Engineer: The target is Antitoxin: MSSNLPLAVDIADTVARAKEKHSPVDVHAKAKELHEAYPDADATHSDIAEVLLDETKDAGVQEGDGRPGRK

The starting nanobody, with both chains numbered sequentially: QVQLQESGGGLVQAGGSLRLSCAASGRTLSSYLIGWFRQAPGKEREFVATVYRDPRLLVYADFVKGRFTLSRDNAKNMVYLQMNSLKPEDTAVYYCGAKKNVGSLIDESYYDYWGQGTQVTVSS

In silico complex, binder last:
């Protein structure tokens, strides 16, 4: 039985913490990390990346590792 | 502001099915995360299910164990909870709530708008 609950909670917490700390989120690196951490979830790393991207944009959190000129 | 109204509750025997509906008015559901919660007598309101960033992640509490299915009809501004294989332990008032995108999915205090609730009673 797949469960997306722990994954979804961690996604939401990741973005909330980044907003509180004024830290950027490297969406693709974080999506890979989360995908590997939750093998029981019914989500691809692409699904996770899209959710992270939407959440960071809505929260006003910057994408990337915070270095100028990197993408 | 969004206004929410649940419907579809009722009395059903164990093993039966119900479909709950959450109708929204005032604003479109696409601007909010909609979650289903439930509250049995003497218990705290607990998370049941949500569509996290429709349609990407369907999220259910562990007690659901594949018995419930969410769906969403954005054109009708409706969210549905199909509940199958119902058990007496599922007896509760079911609420839909709406939140903006910041904060925990499962923490009811992050939900700003709530419906009045619909009673689900599962007899043995």
């Amino acid at each position: 039985m797949s469960s997306n609950l722990p994954l979804a909670v961690d996604i939401a917490d990741t973005v909330a913490r980044a907003k509180e700390k004024h830290s950027p989120v490297d969406v693709h690196a974080k999506a890979k990390e989360l995908h590997e951490a939750y093998p029981d979830a019914d989500a691809t790393h692409s699904d996770i990346a899209e959710v992270l991207l939407d959440e960071t944009k809505d929260a006003g959190v910057q994408e990337g590792d915070g270095r100028p000129g990197r993408k | 502001q969004v206004q929410l109204q649940e419907s579809g509750g009722g009395l059903v025997q164990a093993g039966g099915s119900l479909r709950l509906s959450c109708a929204a008015s005032g604003r479109t559901l696409s601007s909010y995360l909609i979650g289903w919660f439930r509250q049995a007598p003497g218990k705290e309101r607990e998370f049941v299910a949500t569509v996290y960033r429709d349609p990407r992640l369907l999220v259910y509490a562990d007690f659901v164990k594949g018995r419930f299915t969410l769906s969403r009809d954005n054109a009708k501004n409706m969210v549905y909870l199909q509940m199958n294989s119902l058990k007496p332990e599922d007896t509760a008032v079911y609420y839909c709530g709406a939140k903006k995108n910041v904060g925990s999915l499962i923490d009811e205090s992050y939900y700003d708008y709530w419906g009045q609730g619909t009673q689900v009673t599962v007899s043995s």

Analyst: Every binding outcome here is a prediction, drawn from computed structures rather than measurements.

Engineer: The first trial makes binder edits Tyr52Phe, Leu105Met and Ile106Asn. In CDR2, Tyr52 rests on target Ala8, Ile11, Val51 and Glu55. In CDR3, Leu105 meets target Ala8, and Ile106 grazes Leu5 and Val9. What happens?

Analyst: The variant is expected to be a much weaker binder, with no reliable placement. Polar asparagine may suit that hydrophobic patch poorly, but the three effects are inseparable.

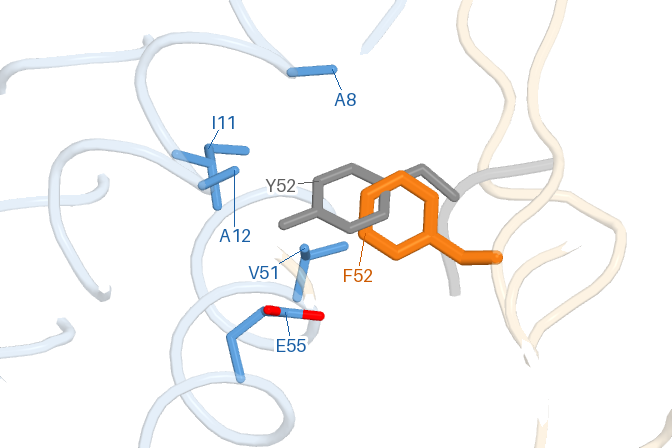
Tyr52Phe laid onto the baseline pose near target Ala8, Ile11 and Val51, with old side chains gray, new ones orange and target residues blue. Each close-up shows one of several predicted models, with close polar atoms joined by dashes; the text follows the consensus of the predictions, so the two can differ.

Engineer: What about Tyr52Leu, Leu58Thr and Asn101Asp? Besides Tyr52's packing, Leu58 makes a backbone hydrogen bond to target Asn4, while Asn101 has no lasting contact.

Analyst: The modelled interface deteriorates sharply, and the pose is uncertain. Losing the ring may cost packing, and aspartate adds negative charge near an acidic target.

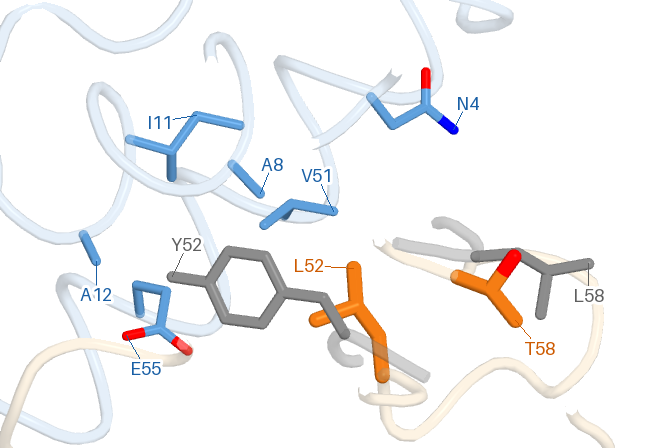
Tyr52Leu and Leu58Thr laid onto the baseline pose by target Asn4, Ala8 and Val51.

Engineer: And Leu58His, Asn101Asp and Leu105Tyr? The leucines touch target Asn4 and Ala8, respectively.

Analyst: Expect a far weaker binder, without a dependable pose. Tyrosine could be too bulky against the target helix, or the added charge could again be unwelcome.

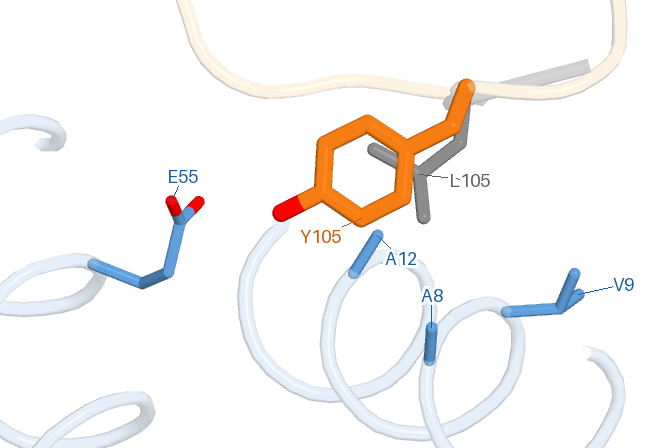
Leu105Tyr laid onto the baseline pose near target Ala8, Val9 and Ala12.

Engineer: Next come Arg53Gln, Gly103Phe and Ile106Thr. Arg53 in CDR2 lies against target Val51 and Asp54 and forms salt bridges with Glu55 and Asp58. Gly103 skims target Ala12, and Ile106 skims Leu5 and Val9.

Analyst: The modelled interface deteriorates greatly, leaving no trustworthy arrangement. Neutral glutamine cannot form salt bridges, a plausible cause, though the other edits may contribute.

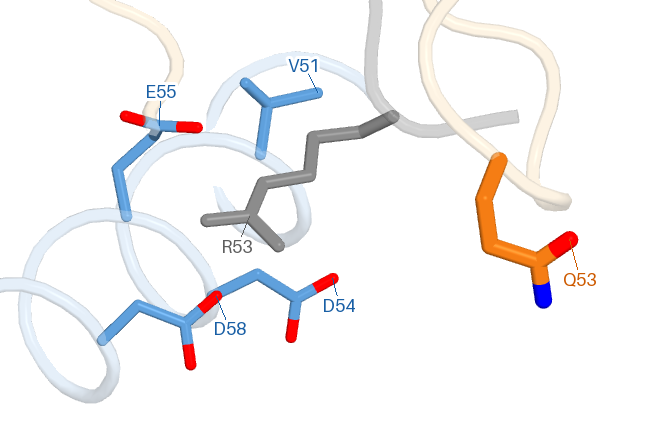
Arg53Gln laid onto the baseline pose beside target Asp54, Glu55 and Asp58.

Engineer: How do Leu58Ile, Val59Pro and Gly103Asn fare? Val59 sits on target Asn4, Leu5 and Ala8, right beside Leu58's backbone bond. Gly103 hardly reaches target Ala12.

Analyst: This is expected to be a weaker binder, and its pose is unresolved. Proline restricts the backbone and lacks an amide hydrogen, so it might disturb this stretch of CDR2.

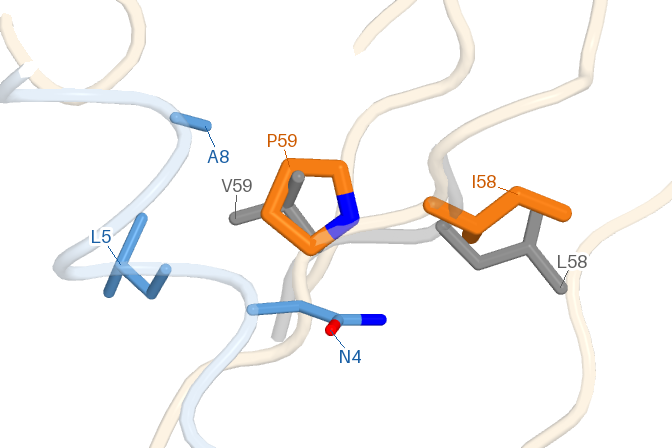
Val59Pro and Leu58Ile near target Asn4, Leu5 and Ala8.

Engineer: Now Asp54Ser, Leu57Phe and Leu58Ile, all in CDR2. Binder Asp54 has no steady partner, Leu57 touches target Val51, and Leu58 bonds to target Asn4.

Analyst: The modelled interface improves greatly, and all three edits enter the baseline. Ser54 hydrogen-bonds to target Glu50, Phe57 spreads across target Asn4, Leu7, Ala8, Ala43 and Val51, and Ile58 keeps the backbone bond. Binder Arg53 and Asn101 gain polar contacts with target Asp54, while Tyr52 retains only Val51. Removing a negative charge near target acids and broadening the packing could both help.

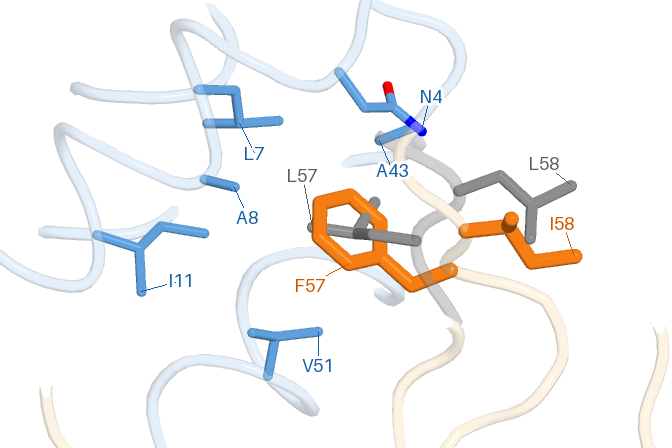
Leu57Phe and Leu58Ile with target Asn4, Leu7, Ala8, Ala43 and Val51.

Engineer: From there, what do Leu33Ile, Tyr52Phe and Phe57Leu do? Leu33 in CDR1 brushes target Asp54, Tyr52 touches target Val51, and Phe57 covers that broad patch.

Analyst: A much weaker binder is expected. The pose moves, with Ile33 grazing target Glu55, Phe52 reaching Ala8, Ile11 and Glu55, and Leu57 losing Ala43 and Val51. Binder Arg53 trades target Asp54 for Glu55, and Asn101 loses its hydrogen bond. The new packing apparently fails to compensate.

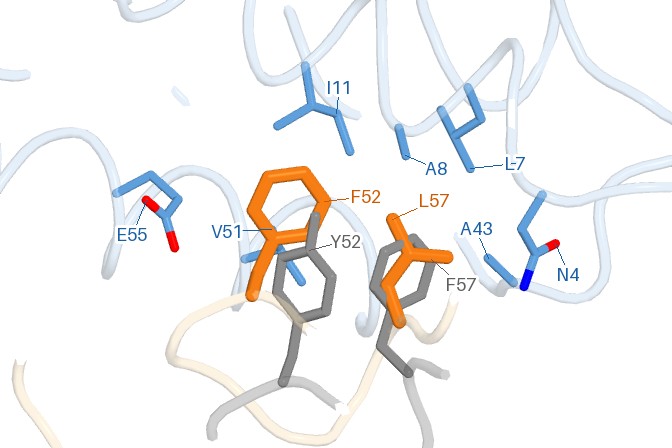
Phe57Leu and Tyr52Phe among target Leu7, Ala8, Ile11 and Val51.

Engineer: Suppose the same Tyr52Phe and Phe57Leu come with Val102Pro? Val102 in CDR3 leans on target Asp58 and Ala59.

Analyst: Again the modelled interface deteriorates badly. The binder shifts, putting Pro102 on target Ala12 and Val15. Phe52 packs more widely, but Leu57 loses target Ala43 and Val51, and the polar bonds to target Asp54 disappear. The displacement may be the problem.

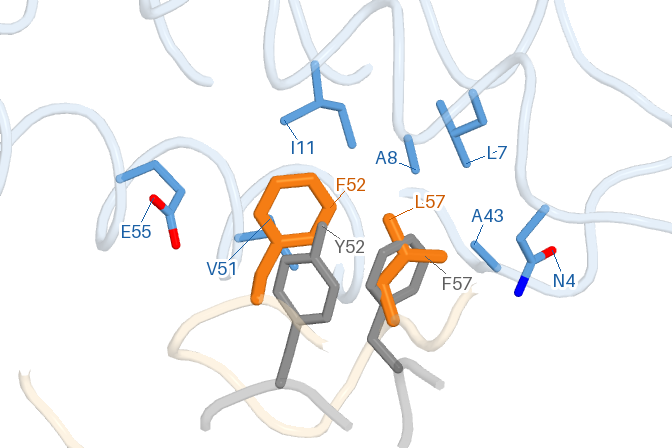
Phe57Leu and Tyr52Phe near target Asn4, Ala8, Val51 and Glu55.

Engineer: What about Phe57Leu, Val102Pro and Gly103Gln? These alter Phe57's broad patch, Val102's contact with target Asp58 and Ala59, and Gly103's light touch on Ala12 and Glu55.

Analyst: The prediction is a far weaker binder with no settled pose. Shrinking residue 57 while restricting CDR3 might undermine both loops, but there are no reliable contacts to confirm that.

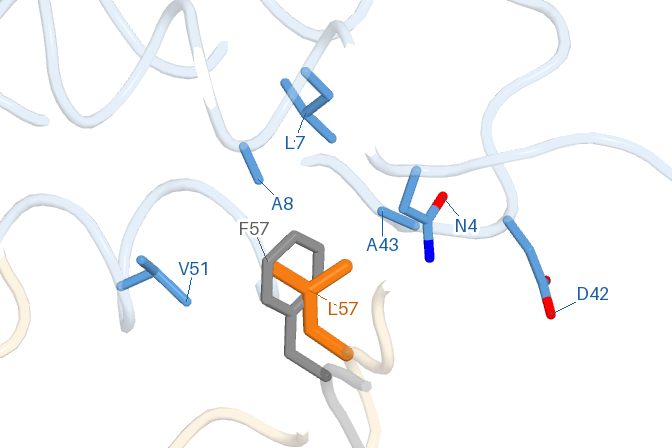
Phe57Leu beside target Leu7, Ala8, Ala43 and Val51.

Engineer: And just Tyr52Phe and Val102Pro, whose old side chains meet target Val51 and target Asp58 and Ala59, respectively?

Analyst: The modelled interface deteriorates markedly. In a shifted pose, Phe52 adds target Ala8, Ile11, Ala12 and Glu55, and Pro102 moves to Ala12 and Val15. Binder Arg53 swaps target Asp54 for Glu55, and Phe57 leaves Asn4. Keeping Phe57 evidently does not prevent the shift.

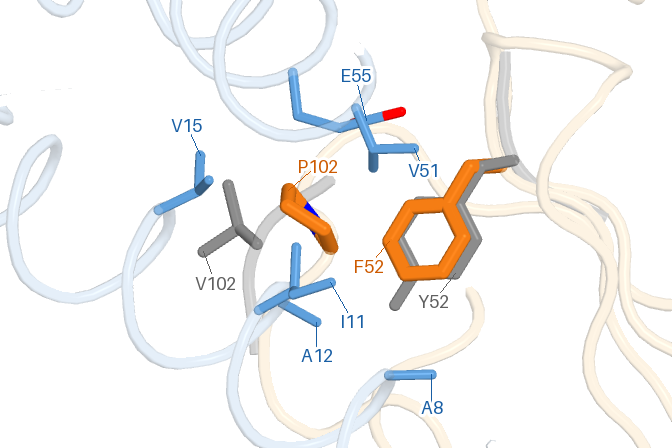
Tyr52Phe and Val102Pro by target Ala12, Val15 and Val51, with the old binder laid onto the new pose.

Engineer: Now take Tyr52Phe and Val102Pro with Gly103Gln, where glycine only grazes target Ala12 and Glu55.

Analyst: This too is expected to be a much weaker binder than the baseline. No convincing pose emerges, so contacts cannot explain it.

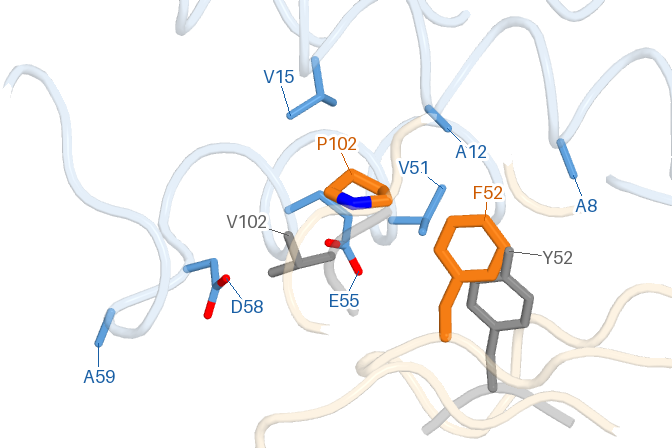
Tyr52Phe and Val102Pro near target Val51, Glu55, Asp58 and Ala59.

Engineer: What of Ile34Val, Val102Pro and Gly103Gln? Ile34 in CDR1 makes no steady target contact, Val102 rests on target Asp58 and Ala59, and Gly103 skims Ala12 and Glu55.

Analyst: The modelled interface improves, and the baseline takes all three. Pro102 lies against target Glu55, Gln103 lightly touches Ala12, Asp13 and Ala16, and binder Ile106 settles on target Leu5, although Asn101 loses its contacts. Val34 stays off the target. It might help indirectly by changing how the loops sit, but no trial isolates it.

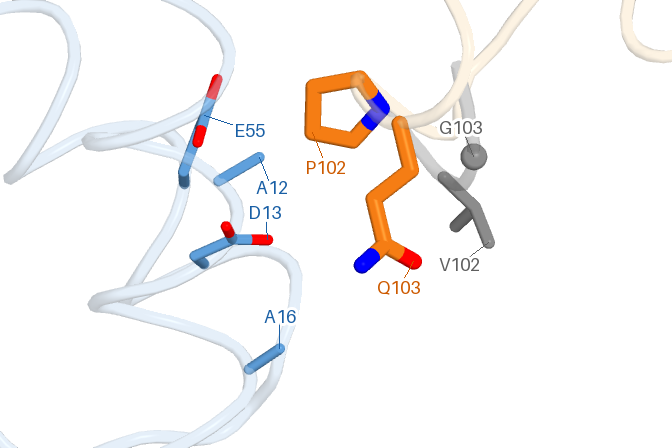
Val102Pro and Gly103Gln by target Ala12, Asp13, Ala16 and Glu55, with the old binder laid onto the new pose.

Engineer: Next are Leu33Ile, Asn101Asp and Tyr110Lys, the last in CDR3. None of the old residues now contacts the target steadily.

Analyst: They are expected to give a far weaker binder. The replacements make no steady contacts either. Binder Tyr52 gains target Glu55 and Ile106 loses Leu5, which hardly explains so large a drop. Repulsion between Asp101 and target acids is one possibility.

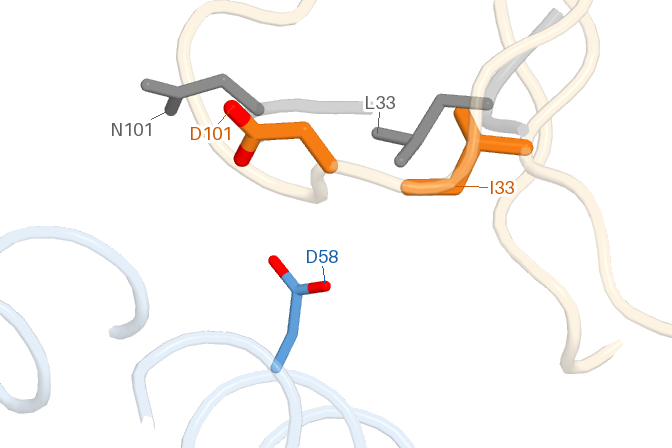
Asn101Asp and Leu33Ile with target Asp58.

Engineer: How about Tyr52Arg, Arg53Leu and Leu105Ile? Tyr52 touches target Val51, Arg53 pairs with target Asp54 and Asp58, and Leu105 brushes Leu5 and Ala8.

Analyst: The modelled interface deteriorates severely, with no credible pose. The edits probably mismatch both sites, putting charge against a hydrophobic surface and a nonpolar side chain among acids.

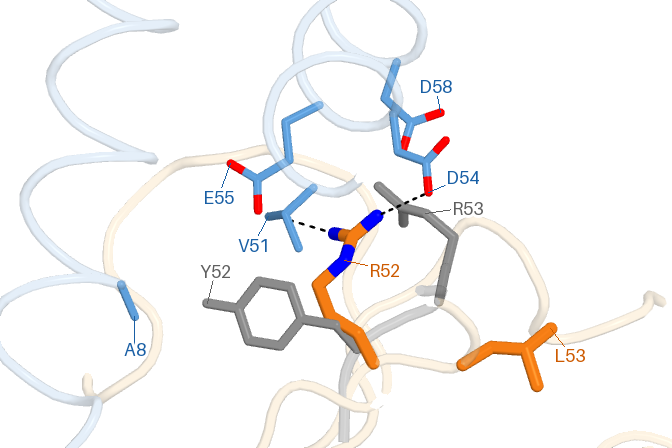
Tyr52Arg and Arg53Leu near target Val51, Asp54, Glu55 and Asp58.

Engineer: What do Tyr52Phe and Phe57Leu do on this baseline? Tyr52 touches target Val51, while Phe57 spans target Asn4, Leu7, Ala8, Ile11, Ala43 and Val51.

Analyst: The result is expected to be a stronger binder, and both edits are kept. Phe52 covers target Ala8, Val51 and Glu55, while Leu57 holds Asn4, Ala8 and Val51. Binder Arg53 switches from target Asp54 to Glu55, and Ser54 bonds to Glu50. The smaller leucine may leave room for the ring at 52. Context matters, since this design differs from the earlier Tyr52Phe, Phe57Leu and Val102Pro variant only by Val34 and Gln103.

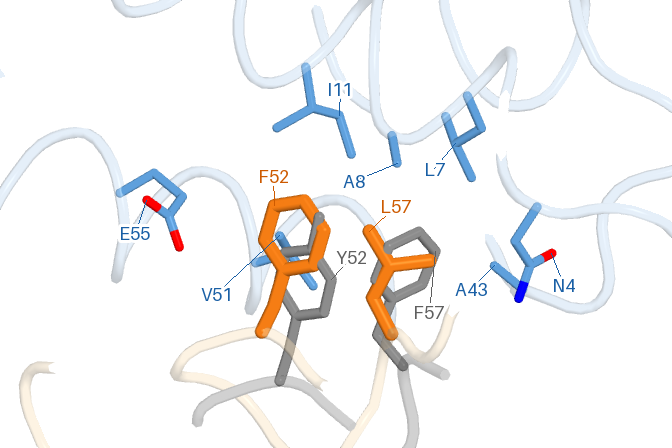
Phe57Leu and Tyr52Phe among target Asn4, Ala8, Val51 and Glu55.

Engineer: And Phe52Trp with Ser54Lys? Phe52 sits on target Ala8, Val51 and Glu55. Ser54 hydrogen-bonds to target Glu50 and touches Val51.

Analyst: The modelled interface deteriorates substantially. Trp52 keeps the same partners, and Lys54 forms a salt bridge with target Asp54, but serine's contacts vanish. Binder Arg53 also loses packing on target Glu55, and Leu105 on Leu5. The larger side chains may spoil a close fit despite the extra charge pair.

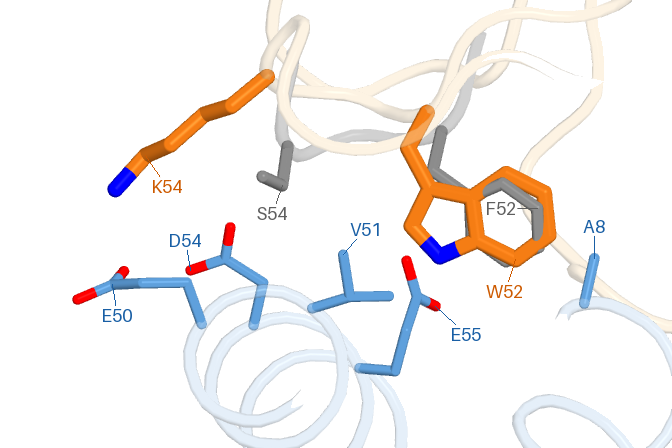
Phe52Trp and Ser54Lys with target Glu50, Val51, Asp54 and Glu55.

Engineer: What about Phe52Leu, Arg53Lys and Leu57Tyr? Phe52 and Leu57 share target Ala8 and Val51, and Arg53 bridges to target Glu55 and Asp58.

Analyst: A much weaker binder is expected, and its placement is unreliable. Lysine keeps the charge but lacks arginine's broad hydrogen-bonding head, which may matter alongside the altered packing.

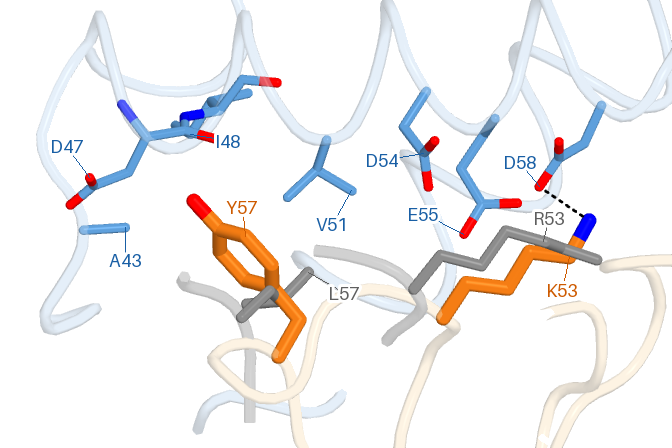
Leu57Tyr and Arg53Lys near target Asp47, Val51, Glu55 and Asp58.

Engineer: Which design is best overall?

Analyst: The one carrying Ile34Val, Tyr52Phe, Asp54Ser, Leu58Ile, Val102Pro and Gly103Gln, with Leu57 restored. It has a confidently modelled interface and is expected to be a far stronger binder than the start: QVQLQESGGGLVQAGGSLRLSCAASGRTLSSYLVGWFRQAPGKEREFVATVFRSPRLIVYADFVKGRFTLSRDNAKNMVYLQMNSLKPEDTAVYYCGAKKNPQSLIDESYYDYWGQGTQVTVSS

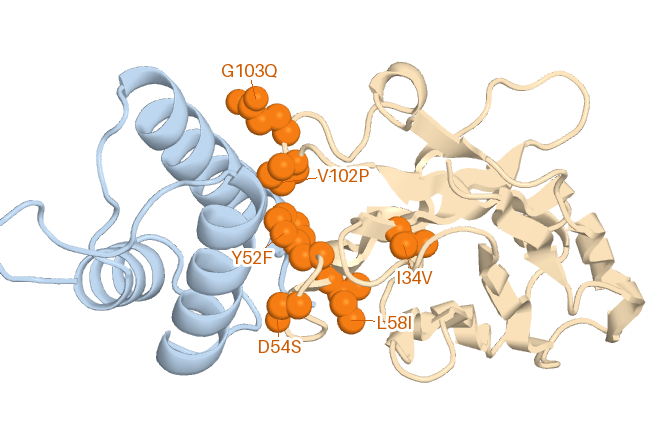
The final complex, with the target pale blue, the binder pale orange and side chains differing from the start as orange spheres.

Engineer: What does this target want from a binder?

Analyst: The predictions favor hydrophobic packing on its helices, bordered by partners for its acids. CDR2 carries most of the interface. Binder Phe52 and Leu57 cover target Ala8 and Val51, Ile58's backbone bonds to Asn4, and Val59 rests on Asn4 and Leu5. Binder Arg53 pairs with target Glu55 and Asp58, while Arg56 and the small, neutral Ser54 engage Glu50. In CDR3, Lys100 pairs with target Asp58, Pro102 and Gln103 meet Ala12, Gln103 bonds to Asp13, and Leu105 touches Leu5.

The predictions disfavor variants that replace Arg53, put aspartate at 101, introduce proline at 59, or use leucine, arginine or tryptophan at 52. Those edits all came in combinations, so individual blame is uncertain. Positions 52, 57, 102 and 103 are best judged together, because the same edits fare differently in different surroundings.